Student: The target is a bacterial Antitoxin SocA-like Panacea domain-containing protein.

Target sequence: MFAPGAQDASNLLADYLLAETRERGEVITPLKLQKLMFYADAWHLALHDVDITQEKFKAWVHGPVLISQYHRFKEYRWMPITKEVVRPEVEEALKLHLDEIIDIFGSESAVALERMTHKETPWLEARGDLPADEVCENYISKATTKQFYRDLAKDN

Starting minibinder: MSNSEEELSKEELEEIKNRFLEKGKVSEDQLLFVFEAGANSPNPKFYEDFAIGLLEAYAEGKLKLDDDEVSLIKDFLAFLKKKAKQ

The two are predicted to dock like this:
């Protein structure tokens, strides 16, 4: 096994989420995959002090996006991803985390997940004063993400 | 509440269209978002009207669309028509 780079970890994250949601019989589109990846990484960082991928999310109009995974799946457009992937083997702690993310967010629509990200500091901070429909290539701060979801966890 | 949070309203669709018209152009990212919302919507007519409205604006010179954007919008309309038949 090669030492993972940022994109190797992003591929692992995407492939796990895609394979596992399919195993559960859920439909997953490129946009929904992006939201699940964001919440998986964000909550892992908040709860375990380390991100799953070192790749940063960009604050696109419709929520956080990992560019490497955008390019992998953009051909599916608004439709279910049908690309065959093998569910990667991951350590038990990471498996439990990712399965919990799917349990919590996996049944939500892309619209609902976008609305969630649009109300939360990580995406909003990266957008700054840009209008909501303005194209944006700014990166979402991992430090802000970690603090926001740690605070959210303490309030609940 | 989960239904209202899981799809776009007619008013939200009109707002998106109006912003495209104000800018004179669309973005593929925004089109894909709307089309995904529409693909499983109980109100496909709203999304059909949105897509037709964009093509009409393009034909009238009020909106610029490149070939890929035109194709994407037409593919979505074909998708909705096919889904309506089953």
């Amino acid at each position: 096994m090669f030492a993972p780079g940022a994109q190797d970890a992003s591929n692992l994250l995407a492939d796990y989420l895609l394979a596992e949601t399919r195993e559960r019989g859920e439909v997953i589109t490129p946009l929904k995959l992006q939201k699940l990846m964001f919440y998986a990484d964000a909550w892992h960082l908040a709860l375990h002090d380390v991100d799953i991928t070192q790749e940063k999310f960009k604050a696109w109009v419709h929520g956080p996006v990992l560019i490497s995974q955008y390019h992998r799946f953009k051909e599916y457009r608004w439709m279910p991803i049908t690309k065959e992937v093998v569910r990667p083997e991951v350590e038990e702690a990471l498996k439990l985390h990712l399965d919990e993310i799917i349990d919590i967010f996996g049944s939500e629509s892309a619209v609902a997940l976008e609305r969630m990200t649009h109300k939360e500091t990580p995406w909003l901070e990266a957008r700054g004063d840009l209008p909501a429909d303005e194209v944006c290539e700014n990166y979402i701060s991992k430090a802000t993400t970690k603090q926001f979801y740690r605070d959210l966890a303490k309030d609940n | 509440m989960s239904n209202s949070e899981e799809e776009l309203s007619k008013e939200e669709l009109e707002e998106i269209k109006n912003r495209f018209l104000e800018k004179g152009k669309v973005s593929e990212d925004q089109l894909l978002f709307v089309f995904e919302a529409g693909a499983n919507s109980p109100n496909p007519k709203f999304y059909e009207d949105f897509a037709i409205g964009l093509l009409e604006a393009y034909a009238e010179g009020k909106l610029k669309l490149d070939d890929d954007e035109v194709s994407l919008i037409k593919d979505f309309l074909a998708f909705l028509k096919k889904k309506a038949k089953q």

All structures here, and whether binding rises or falls, are computed predictions that no measurement has confirmed.

The first design replaces binder residues E to A at position 5, E to Q at position 7, E to V at position 36 and F to Q at position 79. What happens?

Tutor: E5 and E7 make backbone hydrogen bonds to target R115, and E5 also to A112. E36 hydrogen-bonds to target T29 and touches L31 and W78, while F79 rests on W78. Predicted affinity is far lower. No reliable pose emerges, and no single replacement can be blamed.

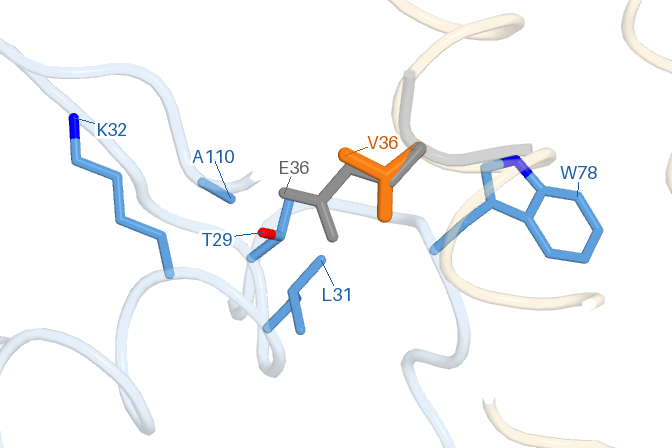
E to V at position 36 near target T29, L31 and W78, with the old side chain gray, the new orange and the target blue. The close-ups each come from a single predicted structure, whose polar contacts are dashed; the text follows the consensus of the predictions, so the two can differ.

Student: What about E to R at position 36 alone?

Tutor: Changing that partner of target T29 brings a large predicted loss, with no dependable pose. A long, positive side chain probably suits this site poorly, with the target's K32 and R77 nearby.

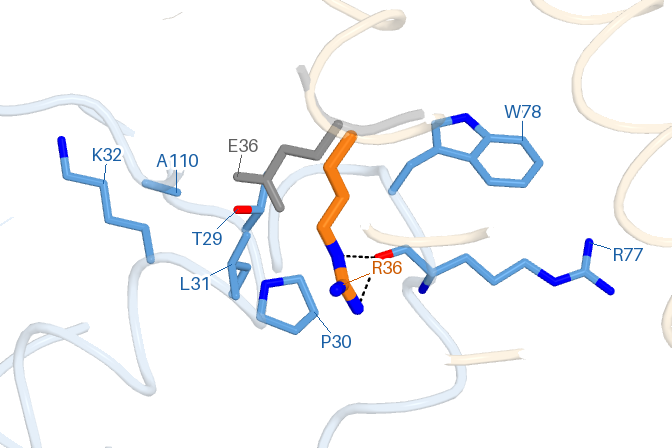
E to R at position 36 near target T29, K32 and R77.

Student: And L to V at position 32, in helix 2?

Tutor: Binder L32 lies against target R77. Predicted affinity is lower. Valine touches both R77 and W78, but binder E6 leaves target S109. Valine's weaker preference for helices may contribute.

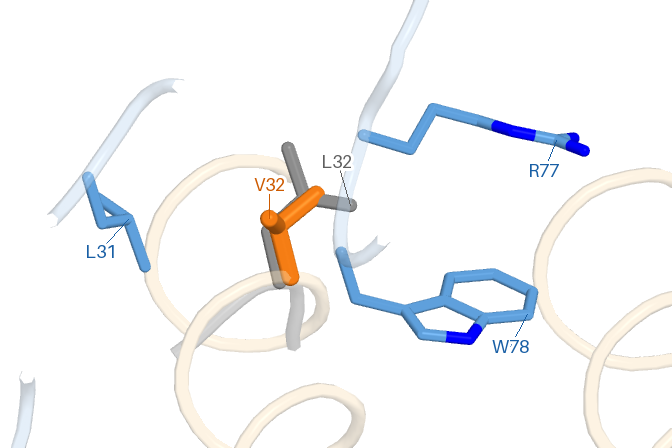
L to V at position 32 beside target R77 and W78.

Student: How does F to L at position 79 fare?

Tutor: F79, in helix 4, leans on target W78. This is a predicted loss. Leucine still reaches W78, and binder L32 and A39 join it, but an aromatic ring may cover the tryptophan better.

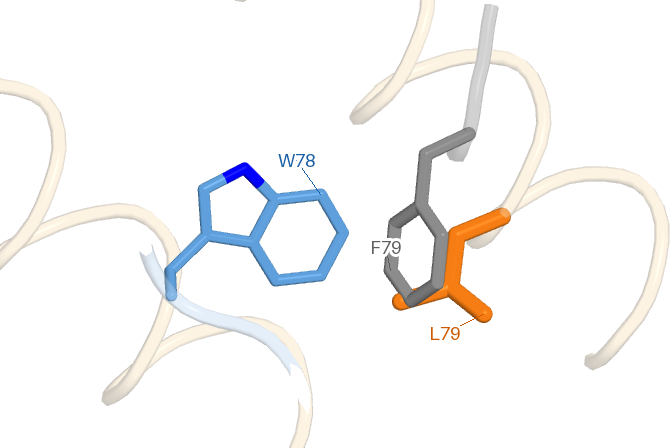
F to L at position 79 beside target W78.

Student: What about F to L at position 33?

Tutor: F33 sits among target L31, H62, V111 and E114. Predicted affinity is about the same, and the starting design stays. Leucine keeps those partners, suggesting that hydrophobic bulk is enough here.

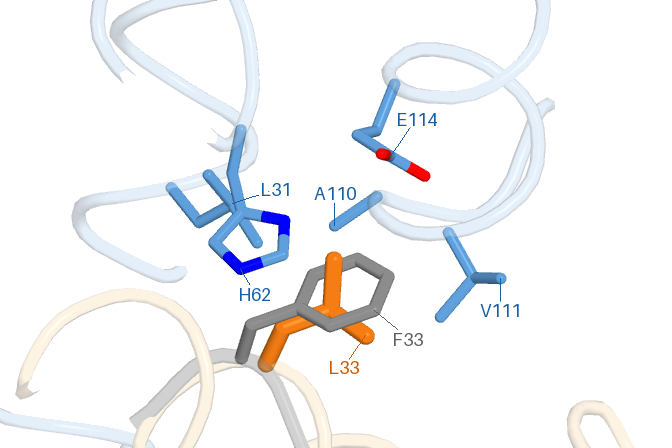
F to L at position 33 among target L31, H62, V111 and E114.

Student: And D to M at position 29?

Tutor: Binder D29 only grazes target W60, V61 and H62. The result is a predicted gain, making this the best design so far. Methionine settles against W60, probably because its longer side chain reaches the ring more easily.

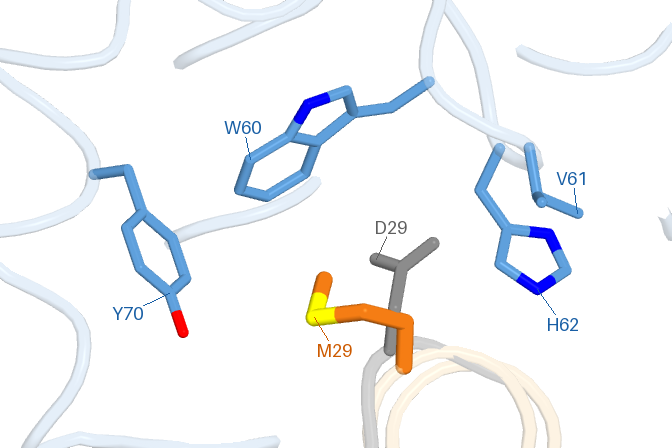
D to M at position 29 near target W60, V61 and H62.

Student: What does E to D at position 36 do?

Tutor: E36 still bonds to target T29 and touches L31 and W78. Predicted affinity is higher, so D36 joins M29 in the best design so far. Aspartate keeps these contacts, while binder E5 and E6 gain hydrogen bonds to target A112 and S109. The shorter acid may seat the binder better.

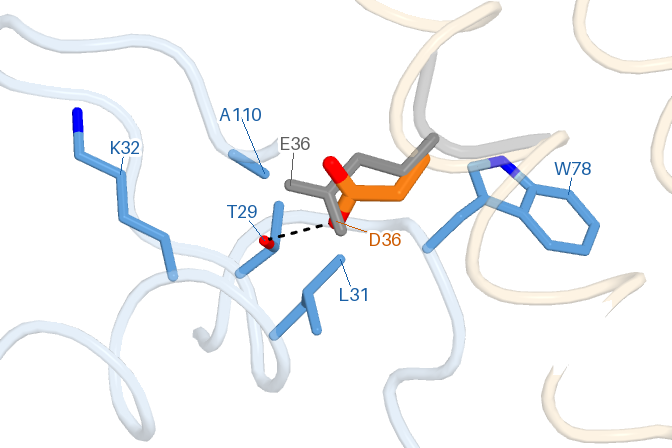
E to D at position 36 near target T29, L31 and W78.

Student: How about E to I at position 7?

Tutor: E7, in the N-terminal loop, makes a backbone hydrogen bond to target R115. A large predicted loss follows. Isoleucine meets target V111, but binder positions 4, 5 and 7 all release R115, and E5 releases A112. The hydrophobic side chain may pull the loop out of place.

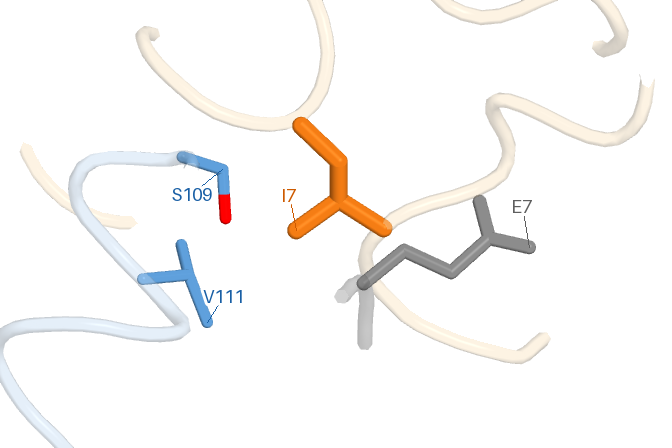
E to I at position 7 near target S109 and V111.

Student: What about E to D at position 5, M to G at position 29, D to K at position 36 and L to F at position 72?

Tutor: On the target, E5 bonds to A112, R115 and K119, M29 touches W60, D36 contacts T29, L31 and W78, and L72 meets W78. Predicted affinity is much lower, and the pose is uncertain. Lysine at 36 echoes the earlier arginine, though the other replacements could also matter.

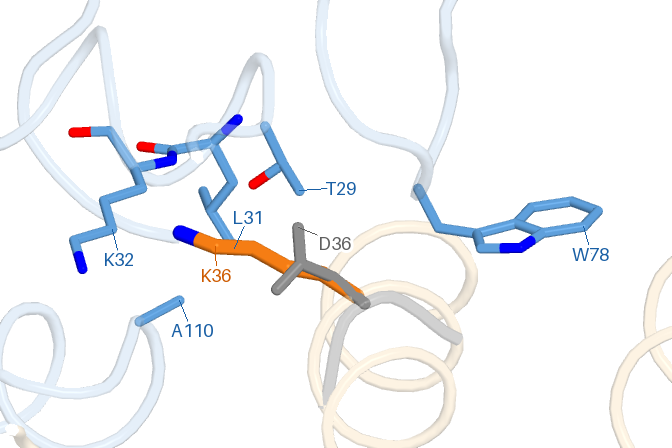
D to K at position 36, overlaid on the earlier pose near target T29, L31 and K32.

Student: And E to K at position 6, M to E at position 29, G to A at position 53 and K to A at position 85?

Tutor: E6 hydrogen-bonds to target S109 but lies near the like-charged E108. M29 touches target W60, while G53 and K85 have no lasting target contact. Together they give a predicted gain, and all enter the best design so far.

K6 keeps a backbone bond to S109. E29 lies against target W60, V61 and H62 and hydrogen-bonds to the backbone of V61 and H62. Those bonds and relief of charge repulsion may outweigh contacts lost elsewhere, but no replacement earns the credit alone.

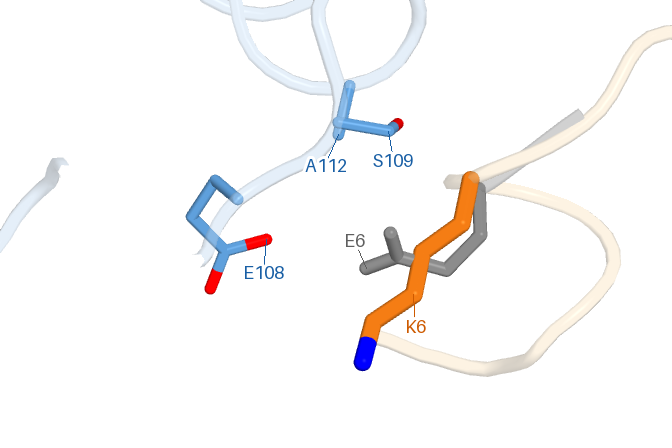
E to K at position 6 near target E108 and S109.

Student: What comes of E to R at position 7, R to Y at position 19, K to R at position 23 and L to F at position 72?

Tutor: E7 bonds to target R115, R19 and K23 form salt bridges with target D133, and L72 touches target R77 and W78. The predicted loss is large, with no trustworthy pose. Removing the charge at 19 or placing arginine near R115 could each contribute.

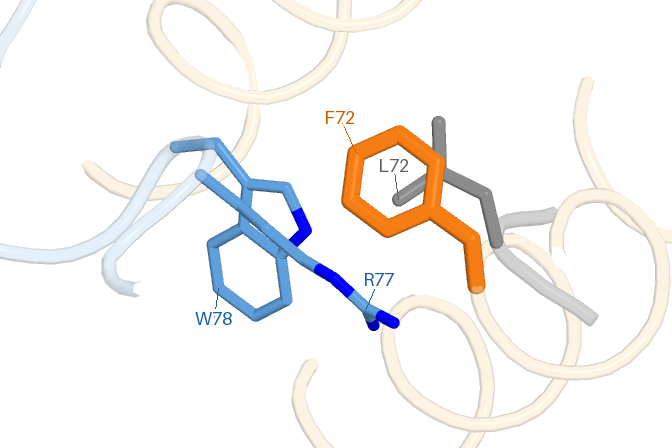
L to F at position 72 beside target R77 and W78.

Student: And F to V at position 79?

Tutor: F79 now contacts target W78 and M79. Predicted affinity is lower. Valine retains only W78, which, like the leucine result, suggests a preference for the broad aromatic ring.

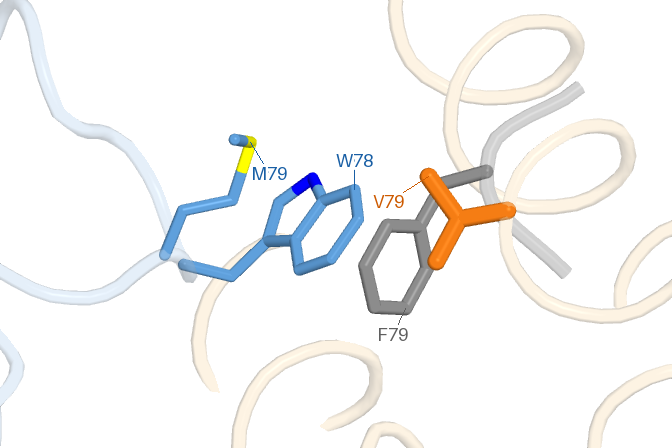
F to V at position 79 beside target W78 and M79.

Student: What about E to D at position 12?

Tutor: E12, in helix 1, forms a salt bridge with target R115. Predicted affinity is essentially unchanged, so E12 stays. Aspartate keeps the bridge, so charge seems to matter more than length.

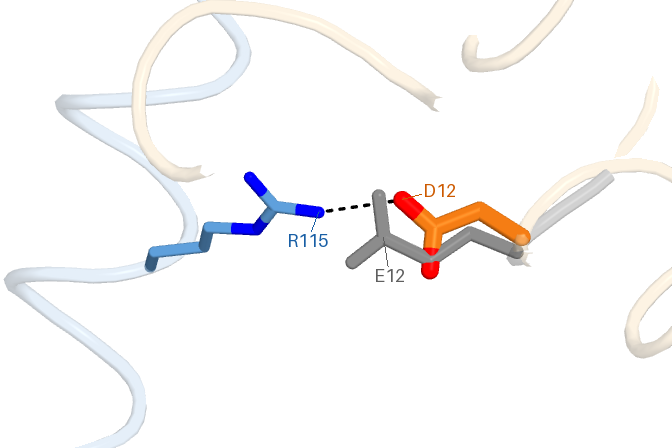
E to D at position 12 beside target R115.

Student: How do E to D at position 5, A to V at position 37, A to I at position 39 and D to Q at position 75 fare?

Tutor: On the target, E5 bonds to R115, A37 brushes V111, A39 brushes W78, and D75 pairs with R77. Predicted affinity is far lower. V37 and I39 make fuller contact with those neighbors, and D5 bonds to A112 instead. Binder D75's salt bridge disappears, though other acids take up R77, and binder K23 releases target D133. The added bulk may shift the binder, but the causes cannot be separated.

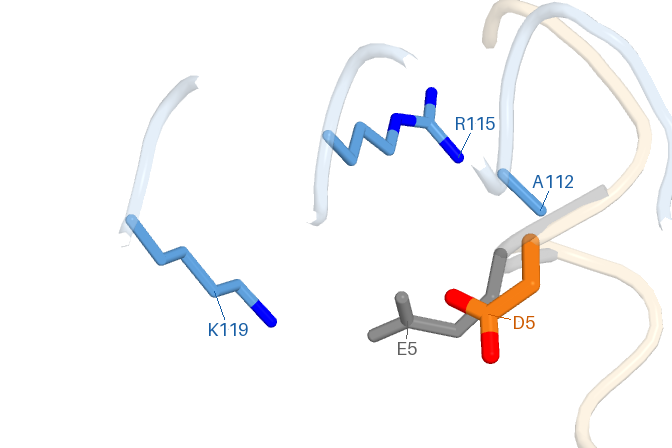
E to D at position 5 near target A112, R115 and K119.

Student: What about E to A at position 29, F to A at position 33, F to L at position 35 and F to D at position 79?

Tutor: E29 engages target W60, V61 and H62, F33 sits between target L31, H62, V111 and E114, and F35 and F79 touch target W78. The design shows a large predicted loss and no convincing pose. Together these replacements probably strip away too much packing surface.

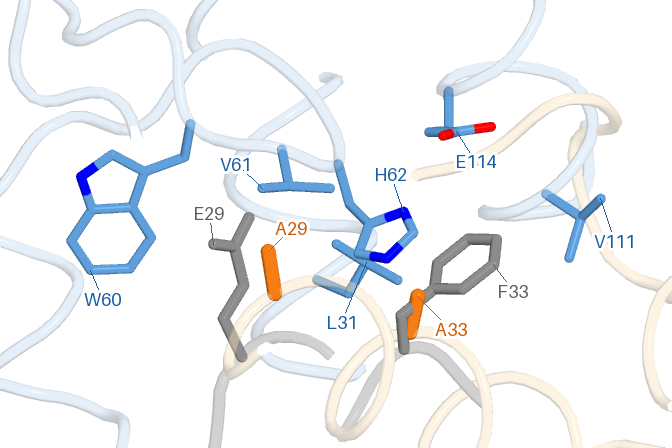
F to A at position 33 and E to A at position 29, overlaid on the earlier pose near target W60, H62 and V111.

Student: And L to Y at position 8, E to Q at position 12, F to M at position 35 and A to I at position 39?

Tutor: L8 touches target V111, E12 pairs with target R115, and F35 rests on target W78, which A39 skims. Predicted affinity is much lower. Without a reliable pose, the missing charge at 12 and crowding near W78 remain only possible reasons.

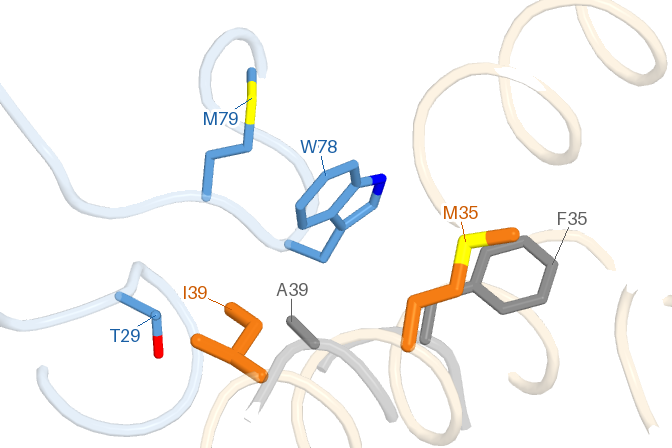
A to I at position 39 and F to M at position 35 near target W78 and M79.

Student: What about K to V at position 6, E to V at position 29, Q to D at position 30 and F to H at position 33?

Tutor: On the target, K6 bonds to S109, E29 engages W60 through H62, Q30 grazes H62 and D133, and F33 contacts L31, H62, V111 and E114. This is a predicted loss. V6 keeps its bond, and D30 and H33 gain hydrogen bonds to target H62 and E114. However, V29 retains only W60, and H33 leaves L31 and V111. The new bonds may not repay what is lost.

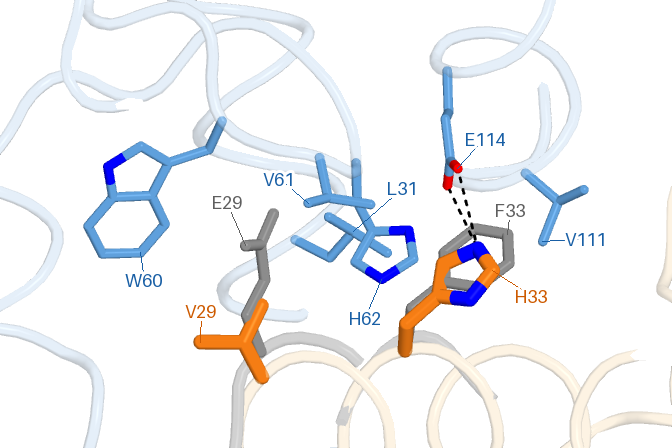
F to H at position 33 and E to V at position 29 near target W60, H62 and E114.

Student: Which design is best overall, and what does this target want?

Tutor: The best carries E to K at position 6, D to E at position 29, E to D at position 36, G to A at position 53 and K to A at position 85. Its predicted affinity is far higher than the starting design's, with a confidently modelled interface.

Final sequence: MSNSEKELSKEELEEIKNRFLEKGKVSEEQLLFVFDAGANSPNPKFYEDFAIALLEAYAEGKLKLDDDEVSLIKDFLAFLKKKAAQ

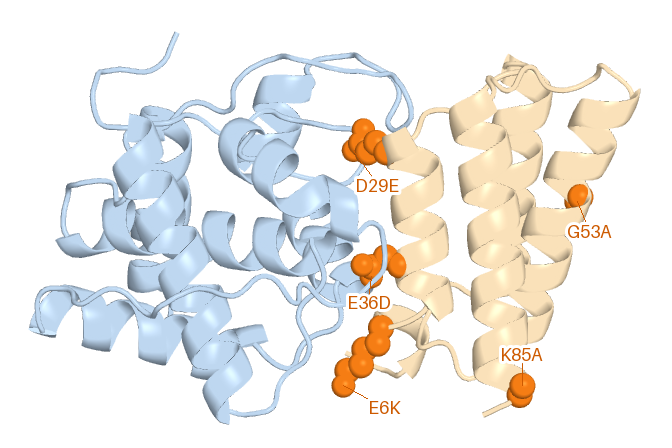
The final complex, with the target pale blue, the binder pale orange and side chains differing from the start as orange spheres.

Tutor: The predictions favor a hydrophobic cover for target R77 and W78, made of binder L32, F35, L72, F76 and F79, with D75 pairing with R77. They favor phenylalanine or leucine at binder 33, a short acid at 36 facing target T29, and a longer side chain at 29 reaching target W60.

Around this core, the best design keeps an acid at 12 for target R115, basic residues at 19 and 23 for target D133, and an N-terminal loop whose backbone bonds to target S109 and R115. The predictions argue against a positive charge at binder 36, isoleucine at 7, valine at 32, and smaller, nonaromatic side chains at 79.